Q: What are the target and the starting design, and how do they sit together?

A: The target is a Bifidobacterium phage protein, or possibly one domain of it: MPSIASTAIQWINQHPPDGYTAHGSTPDPRPERYITVQRSGGVRDRYRDDAMLIVQVNAPTRSQAADTAEQVADLLLDMWQLPEIADVEIHSIADVSLNGPPVEHRYQITVEITTTT

The starting design is a 92-residue minibinder: DDDDREVVERLAALLEEDLERLGEDLGITVTVEAEDDGTIEVTFPFTKRPLRVKFRITAAQVRLIRDKGSEELLEKLHRHEMRALLVVIRQQ

Modelled complex:
């Protein structure tokens, strides 16, 4: 079975924000618009996995990063439609931009996704 | 809402405890402020490039913690948000 992070990446890439692709690691070379998804933790037992994911959105401007992060959060919430997904909880949305060099306009979503195994 | 504000303030206090210890290890004083609008701002005053992270816990998550009255749910949120901050710091 694919990991929860891989499932989220595939879901985002089926409905991507215009001009975006989601990846498991920062693409090289870095495009102006991209999304990364990584697992930061979680608890698994025999019947379920509660994954803590961190999703970052990079954009050419801070307002574009913010707007796209809201769109991605809504898209992640829609993952309940997948049969293996029991729950999706967005915990926070954050401005995590870096002042550089280089400047990065970046927003971060913390999300918990629960799957049944 | 006073109950919603309490959830946010409690989380900020938990983060401040951990970030005080992290700041000692990094040689900086990390500040954590819960704002009137329900956002939390964390400032890492690195000498060359100060990092300021500003985030809001979603209304749905605040309601969940408030309605369940669960310290376990708050601690889970605390861990997730702390790990998320560590990711940002390491990307510096």
């Amino acid at each position: 079975m694919p990991s929860i992070a891989s499932t989220a990446i595939q879901w985002i890439n089926q409905h991507p924000p215009d001009g975006y692709t989601a990846h498991g690691s920062t693409p090289d070379p870095r495009p102006e618009r991209y999304i990364t998804v990584q697992r930061s933790g979680g608890v698994r037992d025999r019947y379920r996995d509660d994954a803590m994911l961190i999703v970052q959105v990079n954009a050419p401007t801070r307002s574009q990063a913010a707007d796209t992060a809201e769109q991605v959060a809504d898209l992640l919430l829609d993952m309940w439609q997948l049969p293996e997904i029991a729950d999706v909880e967005i915990h926070s949305i954050a401005d995590v931009s870096l002042n550089g060099p280089p400047v990065e306009h970046r927003y971060q979503i913390t999300v918990e996704i629960t799957t049944t195994t | 809402d006073d109950d919603d504000r309490e959830v946010v303030e409690r989380l900020a206090a938990l983060l401040e405890e951990d970030l005080e210890r992290l700041g000692e290890d990094l040689g900086i004083t990390v500040t954590v402020e819960a704002e009137d609008d329900g956002t939390i701002e964390v400032t890492f005053p690195f000498t060359k490039r100060p990092l300021r992270v500003k985030f809001r816990i979603t209304a749905a998550q605040v309601r969940l913690i408030r309605d369940k009255g669960s310290e376990e749910l708050l601690e889970k949120l605390h861990r997730h948000e702390m790990r998320a901050l560590l990711v940002v710091i390491r990307q510096q």

The structures and binding outcomes here all come from computation; none is measured. The binder's third strand pairs with the target's strand around Ile93 and Asp95, while its third helix lies across the target's sheet, over Met52, Ile54, His91 and Thr110.

Q: Is predicted binding tighter or looser after Arg56Ser+Thr58Asn in the binder?

A: Looser. Strand position 56 keeps its backbone hydrogen bond to target Ile93. In the following loop, Asn58 touches target Ile90 and His91 but lacks threonine's hydrogen bond to the Ile90 backbone. That loss may go uncompensated, though either replacement could be responsible.

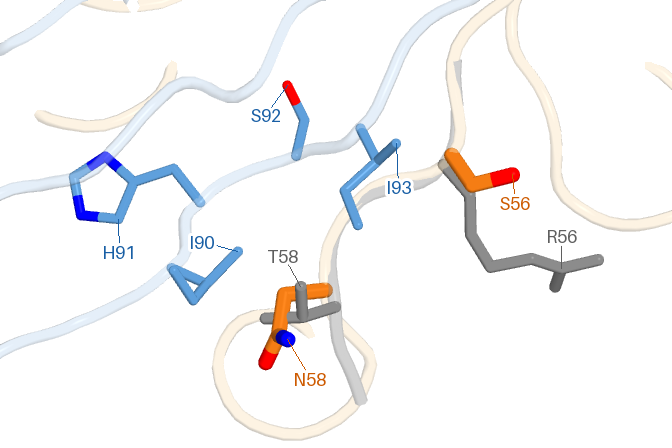
Thr58Asn and Arg56Ser near target Ile90 to Ile93, with old side chains gray, new ones orange and target residues blue. Throughout, dashed lines are the polar contacts of just the one model drawn; the text goes by what most predictions agree on, which may be fewer bonds.

Q: Would Thr58Leu+His80Pro likely compromise the binder's hold?

A: Yes, severely, by prediction. No reliable pose emerges. Binder His80 had nestled among target Met52, His91, Thr110 and Val111, hydrogen-bonding to His91 and the Leu53 backbone. Proline cannot make those bonds and tends to disrupt helices, but Leu58 may contribute too.

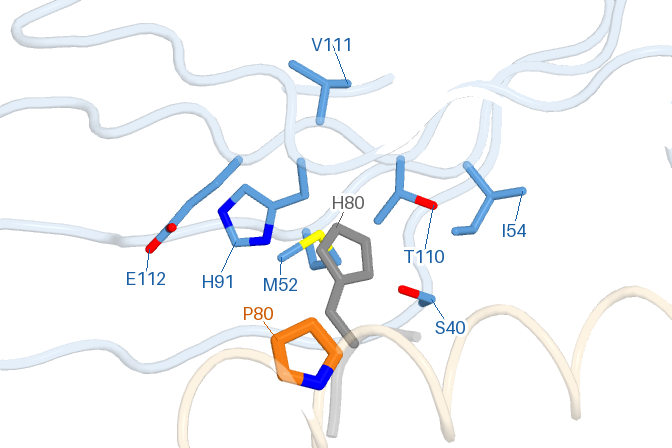
His80Pro near target Met52, His91 and Thr110.

Q: If we introduce Ala84Asn, should we expect improvement?

A: No, expect a steep decline. The binder's Ala84, on the third helix, rests against target Ile54, and its backbone hydrogen-bonds to target Gln108. The candidate cannot be placed with confidence, perhaps because this spot leaves little room beyond a methyl group.

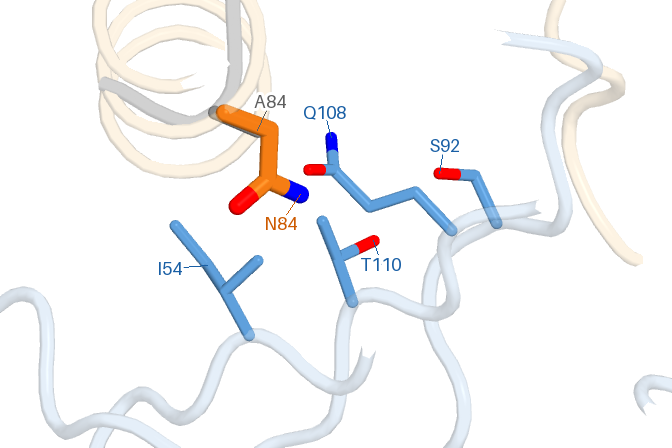
Ala84Asn, laid onto the earlier pose, near target Ile54 and Gln108.

Q: Is the Leu77Gln+Gln91Met candidate a stronger binder?

A: No, it is predicted to be much weaker. On the same helix, Gln77 keeps leucine's contact with target His91 and adds a hydrogen bond, but binder His80 loses its own bond to that residue. Met91 touches target Gln56 without glutamine's hydrogen bonds to Gln56 and Arg106. Either disturbance could matter.

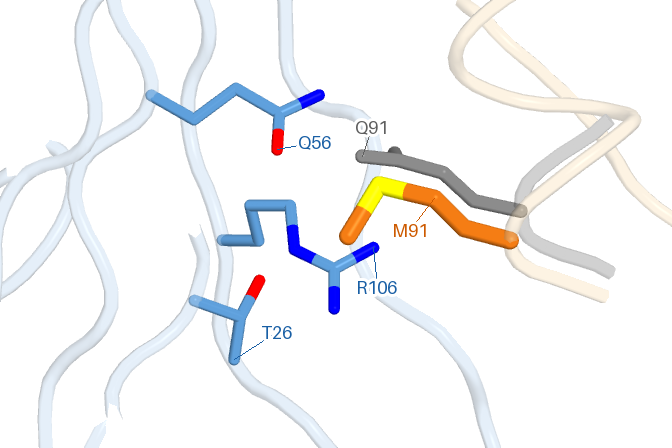
Gln91Met near target Gln56 and Arg106.

Q: Tighter or looser after Arg52Phe+Glu81Leu?

A: Far looser, as modelled. Binder strand position 52 only grazes the target with either side chain. On the helix, Glu81 had hydrogen-bonded to target Ser92 and Thr110, which leucine merely brushes. Leaving those hydroxyls without their partner is the likelier cause, though the pair cannot be separated.

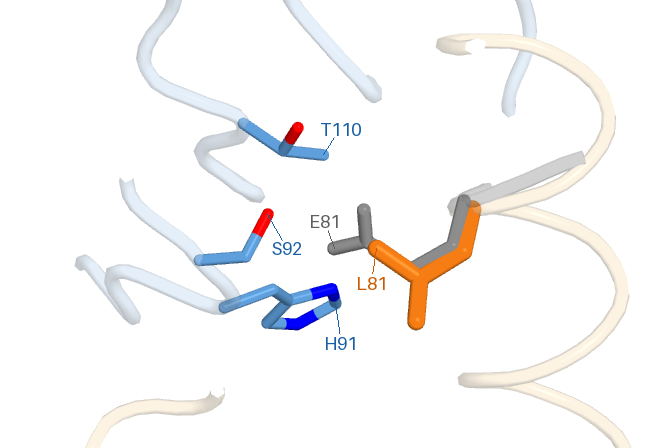
Glu81Leu near target Ser92 and Thr110.

Q: Would Glu81Tyr+Arg83Ala likely weaken the hold?

A: Yes, a large loss is predicted, with no trustworthy pose. A bulky ring replaces the binder's carboxylate beside target Ser92 and Thr110, and alanine cannot supply Arg83's hydrogen bond to the target's Ser40 backbone. Both changes may hurt.

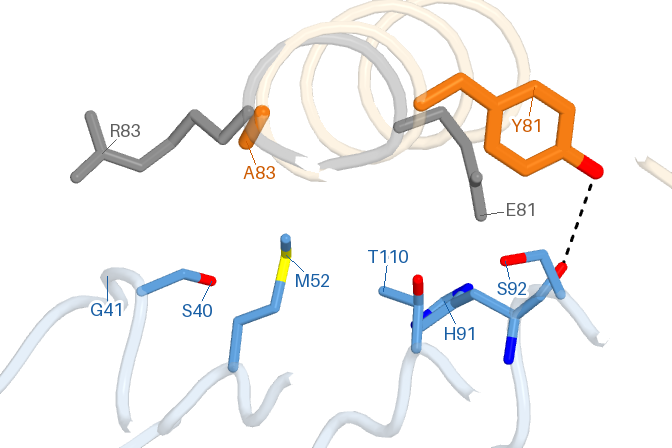
Glu81Tyr and Arg83Ala near target Ser40, Ser92 and Thr110.

Q: With Phe55Tyr, should we expect the binder to improve?

A: No, expect no meaningful change. Both rings lean from the binder's strand onto target Ala94, and the added hydroxyl finds no target partner. Binder Arg49 loses touch with target Gly100, at no evident cost.

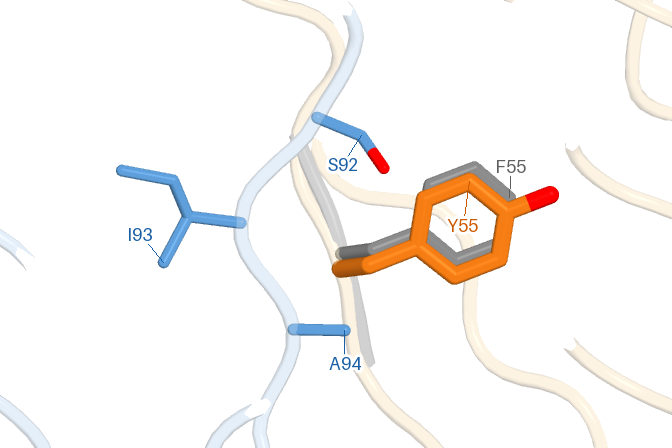
Phe55Tyr near target Ala94.

Q: Does Gln61Ser make a stronger binder?

A: No, a weaker one, by prediction. Gln61, on the binder's second helix, had lain against target His91. Serine instead hydrogen-bonds to target Glu89 and the Ile90 backbone. The new bonds apparently do not repay the lost cover over His91, so the starting design remains the incumbent.

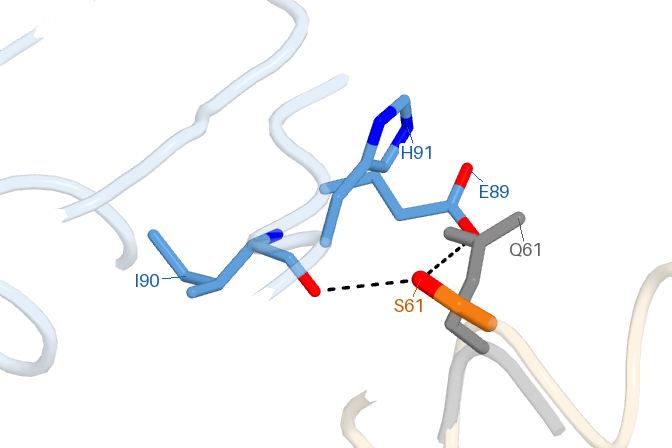
Gln61Ser near target Glu89, Ile90 and His91.

Q: Tighter or looser after Arg56Glu+Thr58Arg?

A: Tighter, in the prediction. Binder position 56 keeps its backbone bond to target Ile93. Arg58 gives up threonine's hydrogen bond to target Ile90, but stretches along Ile90, His91, Ser92 and Ile93 and forms a salt bridge with target Glu70. That reach and charge pairing plausibly explain the gain, although two residues change together. This candidate becomes the incumbent.

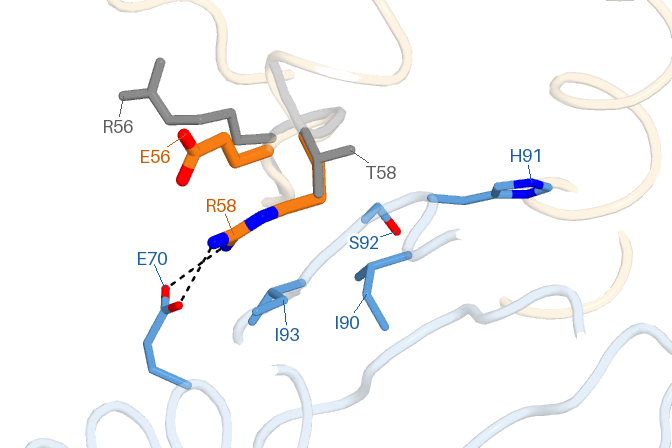
Thr58Arg and Arg56Glu near target Glu70 and Ile90 to Ile93.

Q: Would Glu81Gln likely compromise the incumbent's hold?

A: Yes, and the predicted loss is large. Glutamine is almost the same size as glutamate, yet it keeps no stable contact with the target, and the bonds to target Ser92 and Thr110 vanish. Those hydroxyls seem to need a carboxylate, a stronger hydrogen-bond acceptor than an amide.

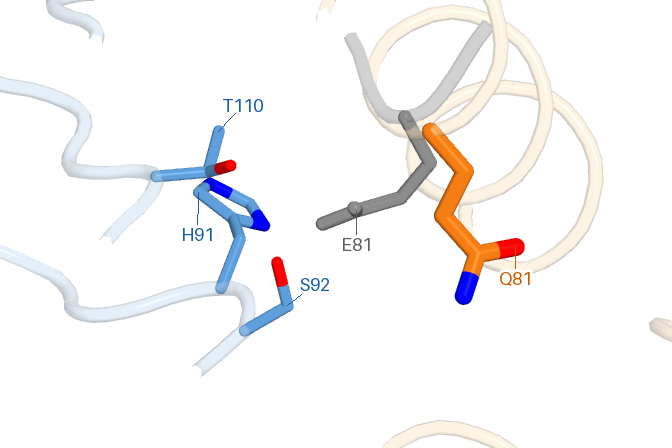
Glu81Gln near target Ser92 and Thr110.

Q: If we introduce Lys76Arg+Ala84Pro, should we expect a gain?

A: No, expect a sharp decline, with no dependable placement. On the binder's third helix, Lys76 had touched target Met52 and formed a salt bridge with Glu112. Arginine preserves that charge, so suspicion falls more on proline distorting the helix over target Ile54, though neither is isolated.

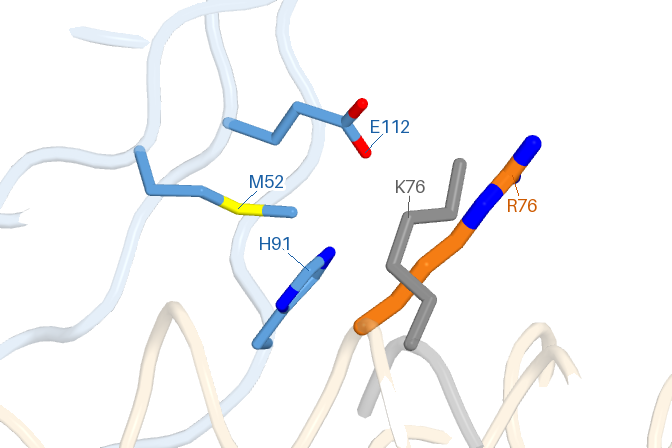
Lys76Arg, laid onto the earlier pose, near target Met52 and Glu112.

Q: Is the Val87Arg candidate stronger?

A: No, it is computed to be far weaker, and its pose is uncertain. Binder Val87 sits against target Gln38 and Ile54. A long, charged side chain probably fits poorly where the helix meets that partly nonpolar patch.

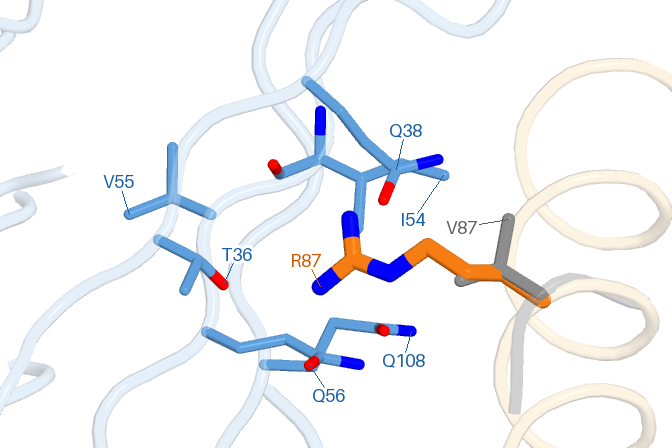
Val87Arg, laid onto the earlier pose, near target Gln38 and Ile54.

Q: Tighter or looser with Phe55Leu?

A: Tighter, as predicted. Leucine meets target Ala94 just as phenylalanine does, so the contacts do not explain the gain. A smaller nonpolar side chain may seat the binder's strand better than either ring. This replacement joins the incumbent.

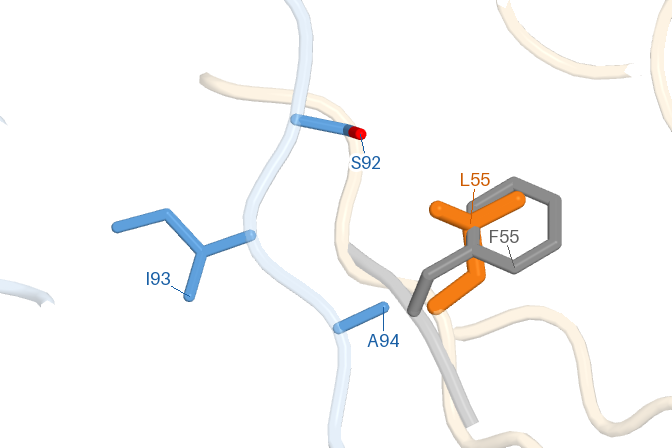
Phe55Leu near target Ala94.

Q: Would Leu64Ile+Glu81Ala likely undermine the hold?

A: Yes, the predicted hold falls greatly, and no convincing pose appears. Leu64, on the binder's second helix, had only skimmed target Glu89. Alanine cannot hydrogen-bond to target Ser92 and Thr110 as Glu81 does, which is probably the greater cost.

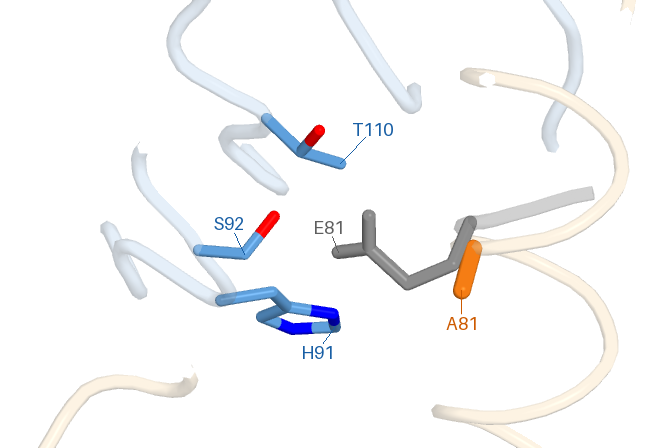
Glu81Ala near target Ser92 and Thr110.

Q: Should we expect improvement from Glu56Arg?

A: No, expect about the same binding. Restoring the binder's arginine removes a negative charge near target Glu70 and keeps the backbone bond to Ile93, while binder Arg58 loses contact with target Ser92. This suggests that Arg58 supplies the earlier pair's gain. The incumbent keeps Glu56.

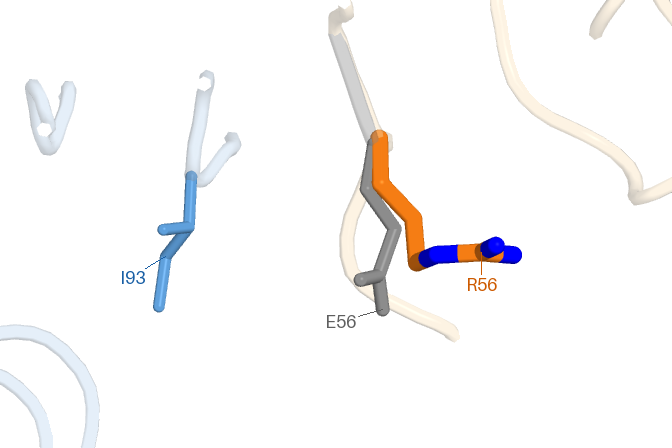
Glu56Arg near target Ile93.

Q: Is the Glu81Phe+Arg90His candidate a stronger binder?

A: No, it is predicted to be much weaker, without a credible pose. Arg90, on the binder's third helix, had no persistent target contact, so the likelier cause is phenylalanine's inability to hydrogen-bond to target Ser92 and Thr110.

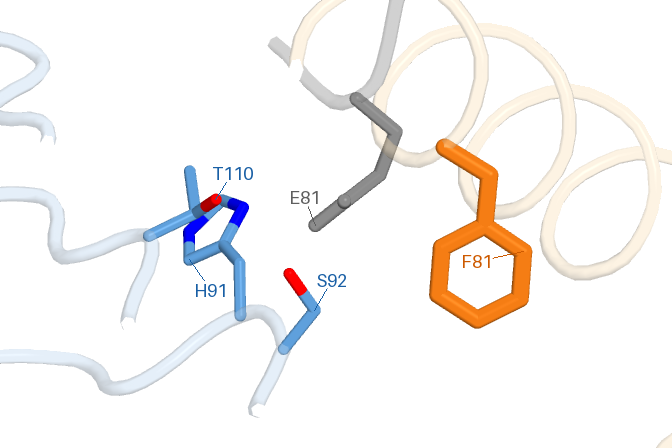
Glu81Phe near target Ser92 and Thr110.

Q: Which design is best overall?

A: The one carrying Phe55Leu+Arg56Glu+Thr58Arg, whose interface is confidently modelled and whose predicted binding is far better than at the start.

Its sequence is: DDDDREVVERLAALLEEDLERLGEDLGITVTVEAEDDGTIEVTFPFTKRPLRVKLEIRAAQVRLIRDKGSEELLEKLHRHEMRALLVVIRQQ

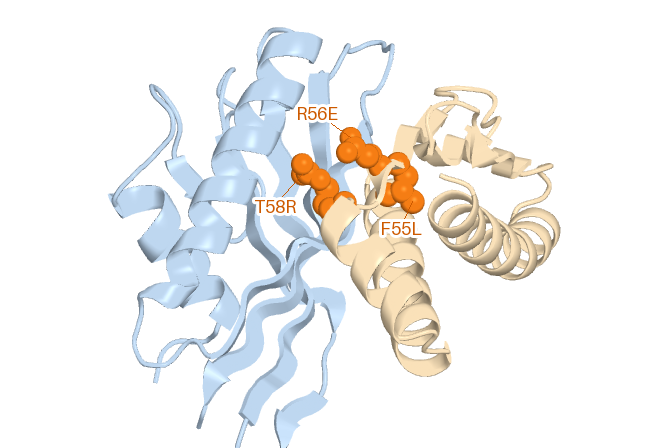
The final complex, with the target pale blue, the binder pale orange and side chains that differ from the start as orange spheres.

Q: What does this target want from a binder?

A: The predictions favor backbone pairing from binder positions 54, 56 and 58 to target Asp95, Ile93 and His91. Along that edge, they prefer leucine to an aromatic ring at 55, accept either charge at 56, and favor arginine at 58, reaching target Glu70. Nearby, binder Gln61 does better than serine against target His91.

On the third helix, they favor Glu81 facing the target's Ser92 and Thr110 hydroxyls; every candidate without it fares far worse, even with glutamine alone. They also favor compact, nonpolar Ala84 and Val87 over target Ile54. Binder Lys76, Leu77, His80, Arg83 and Gln91 look worth keeping, though each changes only alongside another residue. The predictions argue against losing the carboxylate at 81, putting larger polar side chains at 84 or 87, and, more tentatively, placing proline in this helix.